# Changes to a nanobody against an Hsp90 activator homologue from Bacilli

A helical tryptophan marked the site, where the nanobody's CDR2 and CDR3 met the same large ring. It belonged to the target, an Activator of Hsp90 ATPase homologue 1/2-like C-terminal domain-containing protein from Bacilli.

Target sequence: METAADQKVIRKEVVVNAPLDFAWFAWTLGERVAIWFAPETVIDPKVGGAYELYFIPGNKNGMNTSGCKITKLEEKKELYFTWKGPDPFADVMNQENNLTEVRVHFEELGPEQTKVIVNHIGFQEDEAWAEAFEWHTNAWADVLGSLKTALETGKGDLCCQPD

Starting nanobody: QVKLEESGGGLVQAGRSLRLSCAASEHTFSKLSAGWFRQAPGKERESVAVILPGGSATSYADSVKGRFTISRDNAKKTLYLQMNSLKPEDTAVYYCAAFSVTPRGGVSWGQGTQVTVSS

Predicted complex (target, then binder):
């Protein structure tokens, strides 16, 4: 209903020295996501499928995106999924009808070079959301740095076609 | 890898207070999120409280809200849990944990400190 003009957007990008296929698999295969993003995952790469990240292994009662789902998937082009924030921001971010959304876009720059663009949308303007926005802005920089490192220096787990 | 050591546990009567401390080995602790977790006999480990690196963003399990306070002193590389109005159901091994936003930093756990609350 409301346009994006009433909400803040986090936009981050990274250029990775890896083929488009491997950048795509790094985001869509749960065992690969677990290398660079969150140590436990439940990912079913289809629209309506799970996109769940568990940041503290063995702990299900917080610090996770349980119940989050893929809302758009265009192979090797776009991946959108809903998001939940860390527990200190749960009151504003984790209400069922008010989740933010992560939108990932992939751009092939060459056979061994891919641009990955993240737009994290749905942050509201008020003060209660401002700290969450700033935290996620900084966190995305670290997360995309982790992706780049894993794709460019990873020991085989991200560099090859999946079985 | 950050090493974590909890202290301050013990036997205490219901209604009394304890303060737990967790000492970290590395200055990088100040950039990590941290938390207290607990495990009672026969139960799964559960989150008690979480604090983000800035120190102002915190969360608490419903069972401890209003009684427990998490805080950190980044200069001393120390995490604290002030536990007031203790109840027998707070009896557990309490673990300190530090975790980054990515798996490359991992999760570091302390060895735990026993808290026993007698009626």
């Amino acid at each position: 209903m409301e346009t994006a003009a009433d909400q803040k957007v986090i936009r981050k990008e990274v250029v990775v020295n890896a083929p488009l296929d491997f950048a795509w698999f790094a985001w869509t295969l749960g065992e690969r996501v677990a290398i660079w993003f969150a140590p436990e995952t439940v990912i079913d790469p289809k629209v309506g499928g799970a996109y769940e990240l568990y940041f503290i292994p063995g702990n299900k009662n917080g610090m996770n995106t349980s119940g989050c789902k893929i809302t758009k998937l265009e192979e090797k082009k776009e991946l959108y999924f809903t998001w939940k924030g860390p527990d200190p921001f749960a009151d504003v971010m984790n209400q069922e009808n008010n989740l933010t959304e992560v939108r990932v876009h992939f751009e092939e720059l060459g056979p061994e070079q891919t641009k990955v663009i993240v737009n994290h949308i749905g942050f509201q303007e008020d003060e209660a959301w401002a700290e969450a926005f700033e935290w996620h802005t900084n966190a995305w920089a670290d997360v995309l740095g982790s992706l780049k490192t894993a794709l460019e220096t990873g020991k085989g787990d991200l560099c090859c076609q999946p079985d | 890898q950050v090493k974590l050591e909890e202290s301050g546990g013990g036997l205490v009567q219901a209604g009394r207070s304890l303060r737990l401390s967790c000492a970290a080995s590395e200055h990088t602790f100040s950039k990590l999120s941290a938390g207290w977790f607990r495990q009672a006999p026969g139960k799964e480990r559960e989150s008690v409280a979480v604090i983000l690196p800035g120190g102002s963003a915190t969360s608490y399990a419903d069972s401890v809200k209003g009684r427990f306070t998490i805080s950190r002193d980044n200069a001393k590389k120390t995490l604290y849990l002030q536990m007031n109005s203790l109840k027998p159901e707070d009896t557990a091994v309490y673990y300190c944990a530090a975790f980054s936003v990515t798996p490359r930093g991992g999760v570091s756990w302390g060895q735990g400190t026993q808290v026993t609350v007698s009626s």

That tryptophan was W135. Binder CDR2 also lay against target P88 and F89, while CDR3 reached target I35 through P39. Numbering ran sequentially along each chain, not by an antibody scheme. All structures and shifts in binding came from a model's assessment of each candidate's interface, not from measurement.

## S56->K/T58->I

In this binder, S56->K/T58->I made little difference to predicted binding. In CDR2, lysine gave up serine's hydrogen bond to target E131, while position 58 only grazed target P88 either way. The start remained the incumbent.

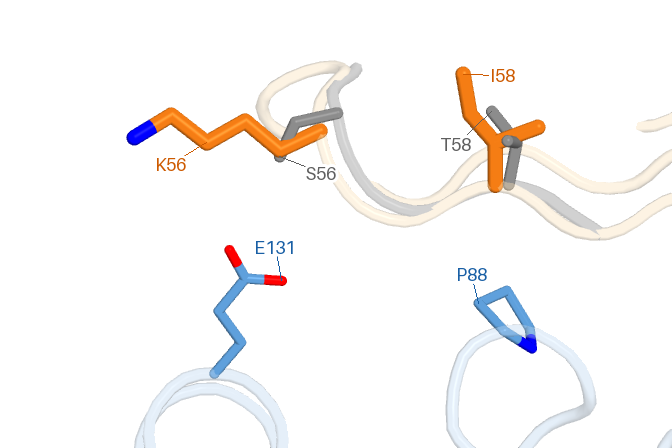
S56->K/T58->I near target P88 and E131, with old side chains gray, new ones orange and target residues blue. Dashes in these pictures mark polar contacts in a single prediction; the text goes by what most predictions agree on, which may be fewer bonds.

## L52->G/S56->N

After L52->G/S56->N, modelled affinity was far lower. Binder L52 had nestled against target P88, F89 and W135, and S56 had bonded to E131. Neither replacement held a lasting contact, and binder V50 and S59 lost packing too, suggesting that CDR2 had loosened.

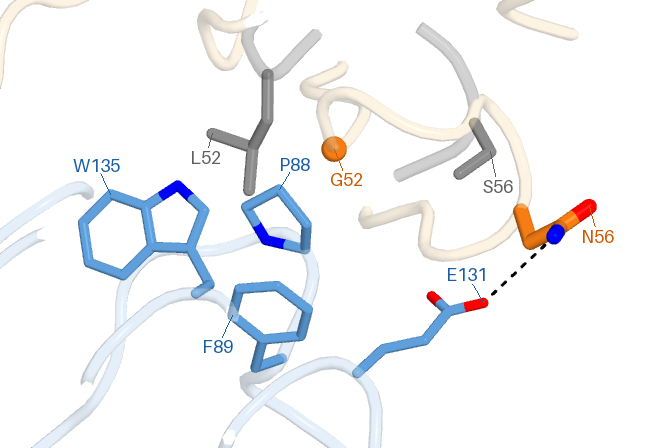
L52->G/S56->N with target P88, F89, E131 and W135.

## S59->G/V107->D

When the binder carried S59->G/V107->D, its predicted affinity fell sharply. Glycine surrendered most of the CDR2 serine's packing against target D87 and P88. In CDR3, position 107 still skimmed target F55 and P57, but now brought a charge near those nonpolar rings. Either change could have been responsible.

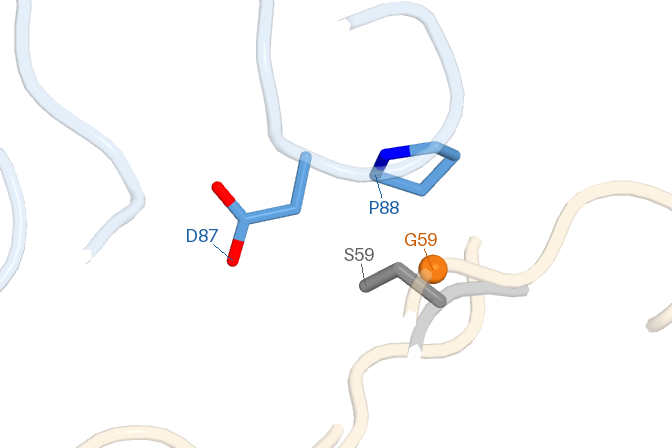
S59->G beside target D87 and P88.

## A57->Y/T58->I

Versus the incumbent, A57->Y/T58->I was predicted to bind worse. Alanine had rested on target F89; tyrosine also reached P88 and E131, but binder S56 lost its hydrogen bond. Position 58 stayed peripheral, so crowding by the tyrosine seemed a plausible cause.

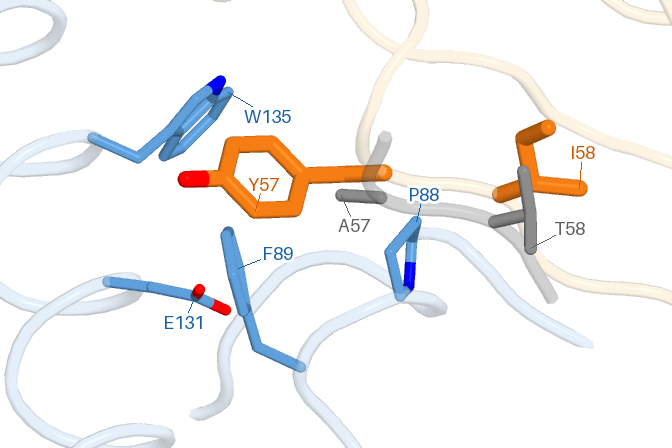
A57->Y/T58->I with target P88, F89, E131 and W135.

## L52->A

Following L52->A, the binder was expected to bind much more weakly. Alanine kept target P88 and F89 but fell short of W135. New contacts, including binder P53 against that ring, did not compensate, suggesting that leucine's reach across the hydrophobic patch mattered.

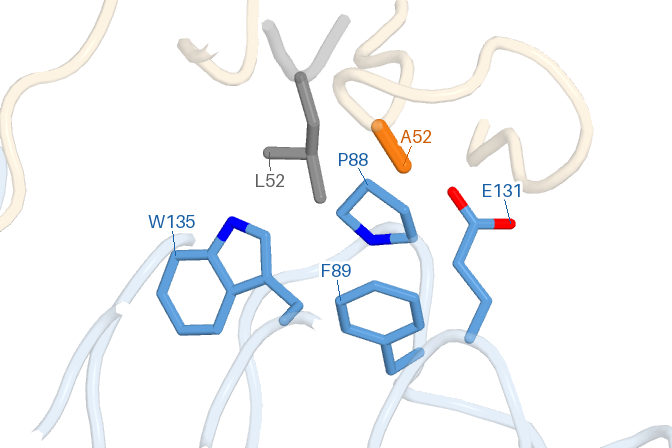
L52->A amid target P88, F89, E131 and W135.

## S56->R

In this binder, S56->R left computed binding essentially unaltered. Salt bridges to target E131 and E134 replaced the hydrogen bond to E131. The cost of desolvating and ordering arginine may have offset the attraction, and the change was not kept.

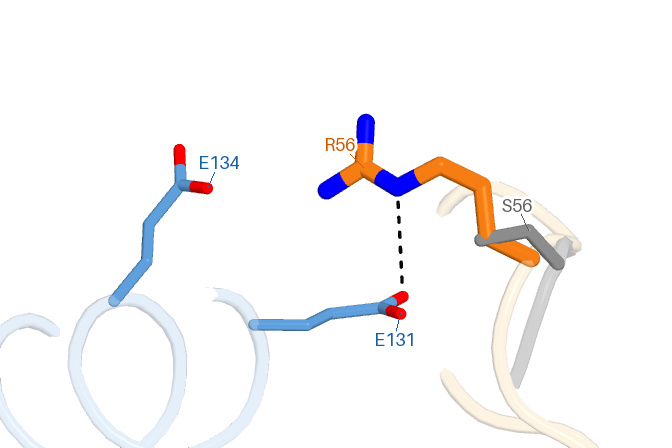
S56->R with target E131 and E134.

## F99->L/V101->P

After F99->L/V101->P, predicted affinity was much lower. In CDR3, F99 had lain against target I56 and M63, and V101 against W135 and D142. The candidate could not be placed reliably on the target, so no new contacts explained the loss.

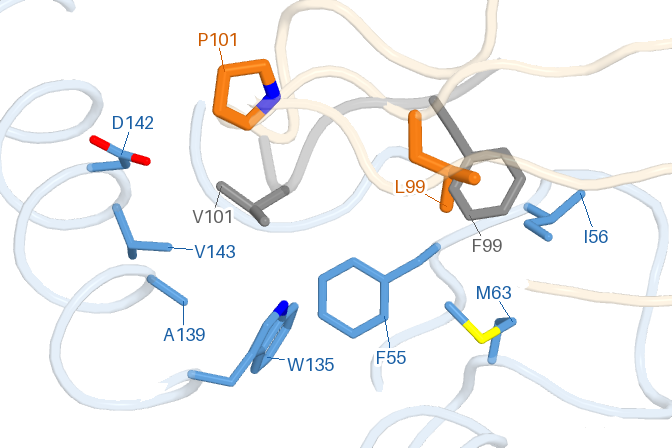
F99->L/V101->P with target I56, M63, W135 and D142.

## G54->S/S56->T

With G54->S/S56->T in the binder, its modelled affinity rose, and this candidate became the incumbent. Threonine preserved the hydrogen bond to target E131, while position 54 had no stable contact before or after. The contacts did not explain the gain, though both replacements could have stiffened CDR2.

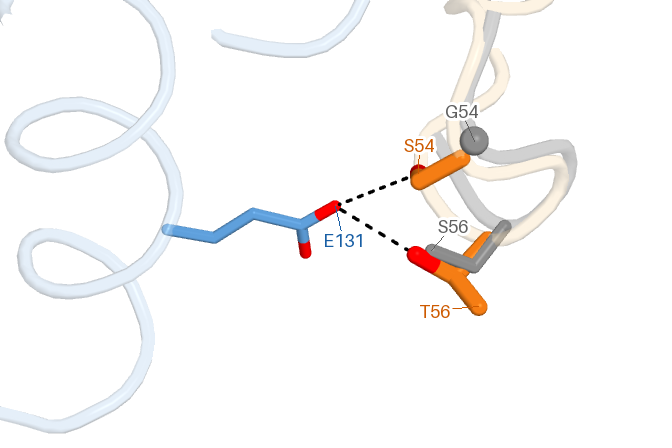
G54->S/S56->T near target E131.

## P103->A

Against the incumbent, P103->A bound better in the prediction and was carried forward. The CDR3 proline had packed along target I35 through P39. Alanine kept most of that packing and added backbone hydrogen bonds with target W36 and F37, probably helped by the amide hydrogen that proline lacks. Binder R104 also settled against target W36, S146 and T149.

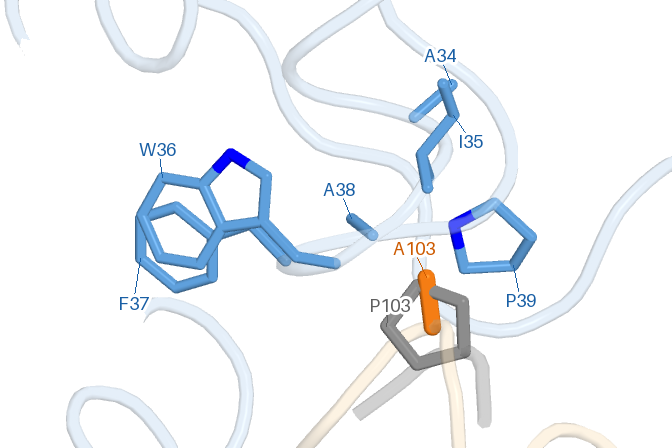
P103->A along target A34 through P39.

## A103->L/R104->L

Following A103->L/R104->L, computed binding was far weaker. Binder L103 lost the backbone bonds and retained only target P39, while L104 exchanged target W36, S146 and T149 for I35. Bulk at 103 may have prevented a close approach, but removing arginine could also have contributed.

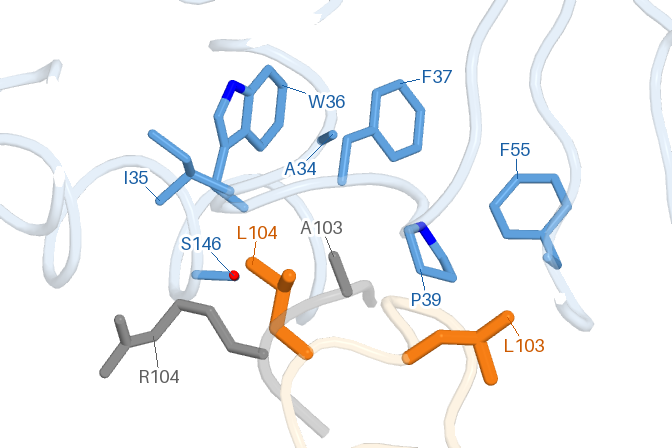
A103->L/R104->L with target I35, W36, F37, P39 and S146.

## F99->I/V101->P

In this binder, F99->I/V101->P boosted predicted binding, and both changes were kept. Position 99 still met target I56 and M63, and position 101 still met W135 and A139. Binder T102 gained target D142, and V107 gained I56, hinting at a better seated CDR3. The same proline had fared poorly alongside L99, so the difference might have lain in isoleucine's shape or in the changes adopted since.

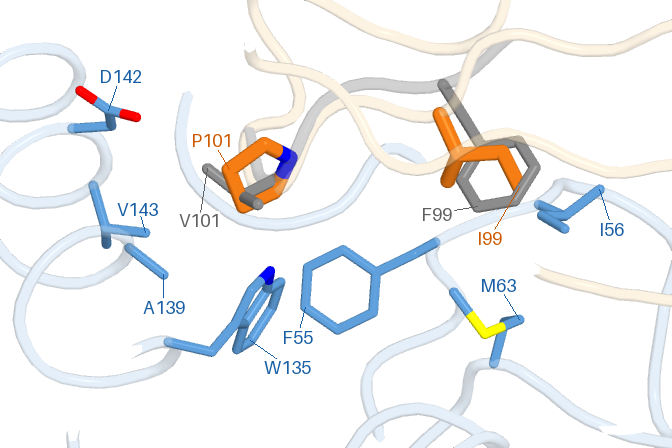
F99->I/V101->P with target I56, M63, W135 and A139.

## T56->R/T58->Y

After T56->R/T58->Y, expected affinity was far lower. Arginine traded the hydrogen bond to target E131 for a salt bridge and bonded to the backbone of P88. Position 58, once marginal, now packed against target M63 and P86 through P88. However, binder V50 lost M63 and P88, and L52 lost P86, so the larger residues may have displaced more useful packing.

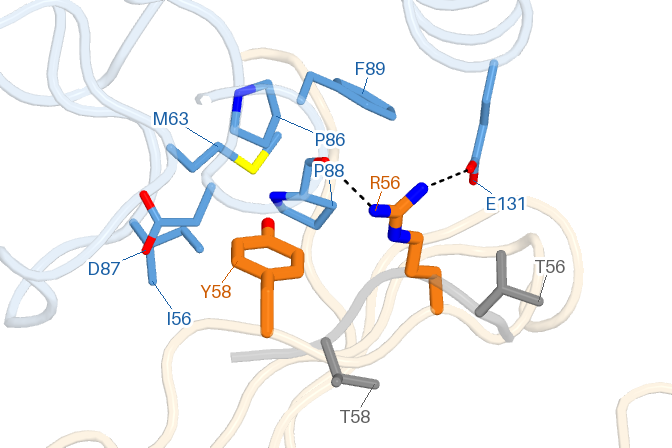
T56->R/T58->Y near target M63, P86, P88 and E131, with the old binder overlaid on the new pose.

## T102->A

When the binder carried T102->A, its computed affinity fell. The CDR3 threonine had spanned target D142, V143 and S146, whereas alanine reached only V143, and binder R104 lost target W36. Threonine's hydroxyl and methyl groups apparently suited this partly polar helix face.

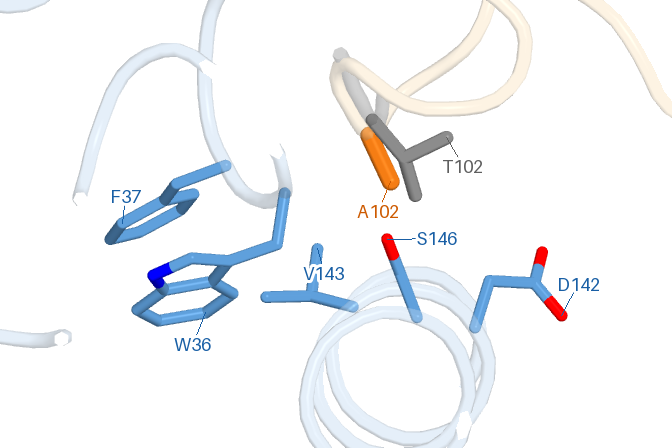
T102->A with target W36, D142, V143 and S146.

## S33->T/T56->S

Versus the incumbent, S33->T/T56->S was predicted to bind about equally well and was not adopted. In CDR1, position 33 went from brushing target W135 to brushing M63 as well. Binder positions 54 and 56 both lost hydrogen bonds to target E131, suggesting that these bonds were dispensable.

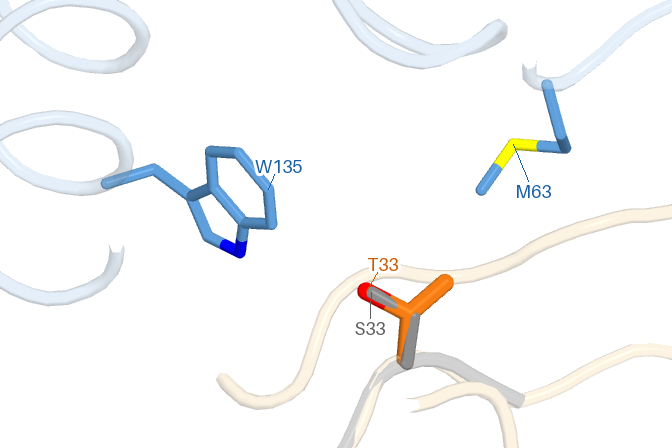
S33->T near target M63 and W135.

## A57->G/T102->A

Following A57->G/T102->A, the modelled binder held the target much more weakly. Glycine lost target F89, A102 again kept only V143, and binder L52 slipped off target P86 and W135. The drop exceeded that for T102->A alone, implying that the methyl group of A57 helped seat CDR2.

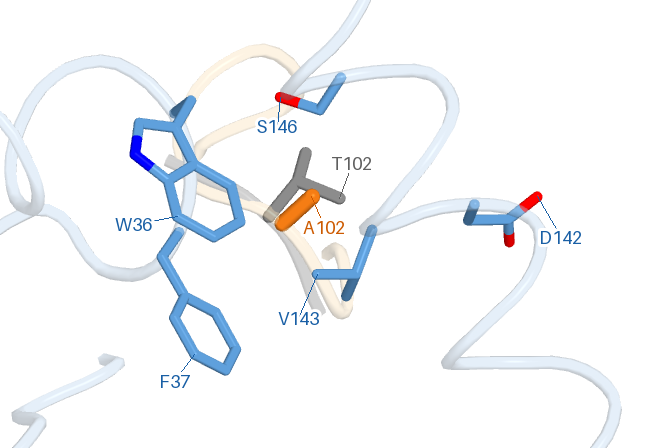
T102->A beside target W36, F37, D142, V143 and S146.

## The resulting design and the target's preferences

The best design carried G54->S/S56->T/F99->I/V101->P/P103->A. It was predicted to bind far better than the start, with a confidently modelled interface.

Final nanobody: QVKLEESGGGLVQAGRSLRLSCAASEHTFSKLSAGWFRQAPGKERESVAVILPSGTATSYADSVKGRFTISRDNAKKTLYLQMNSLKPEDTAVYYCAAISPTARGGVSWGQGTQVTVSS

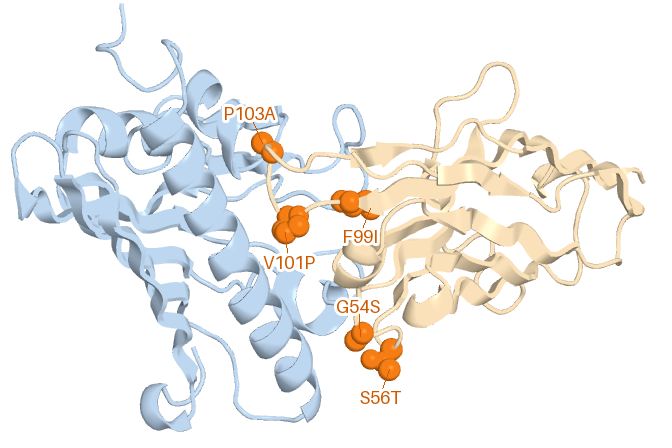
The whole final complex, with the target pale blue, the binder pale orange and side chains differing from the start as orange spheres.

In CDR2, the predictions favored leucine at 52, long enough to bridge target P88, F89 and W135, supported by compact V50, A57 and S59. Small hydroxyl residues at 54 and 56 were favored as a pair near target E131, although positive charge at 56 brought no gain.

In CDR3, they favored nonpolar I99 and P101 together, against target I56, M63 and W135, with binder V107 and framework F37 and W109 also covering I56. They preferred threonine at 102 against the helix, a small residue with a free backbone amide at 103 beside target W36 and F37, and arginine retained at 104.

They disfavored shortening L52 or T102, along with combinations that put glycine at 57 or 59, aspartate at 107, tyrosine at 57 or 58, or leucines at 103 and 104. Extra contacts from bulky residues offered no predicted benefit when the existing fit was disturbed.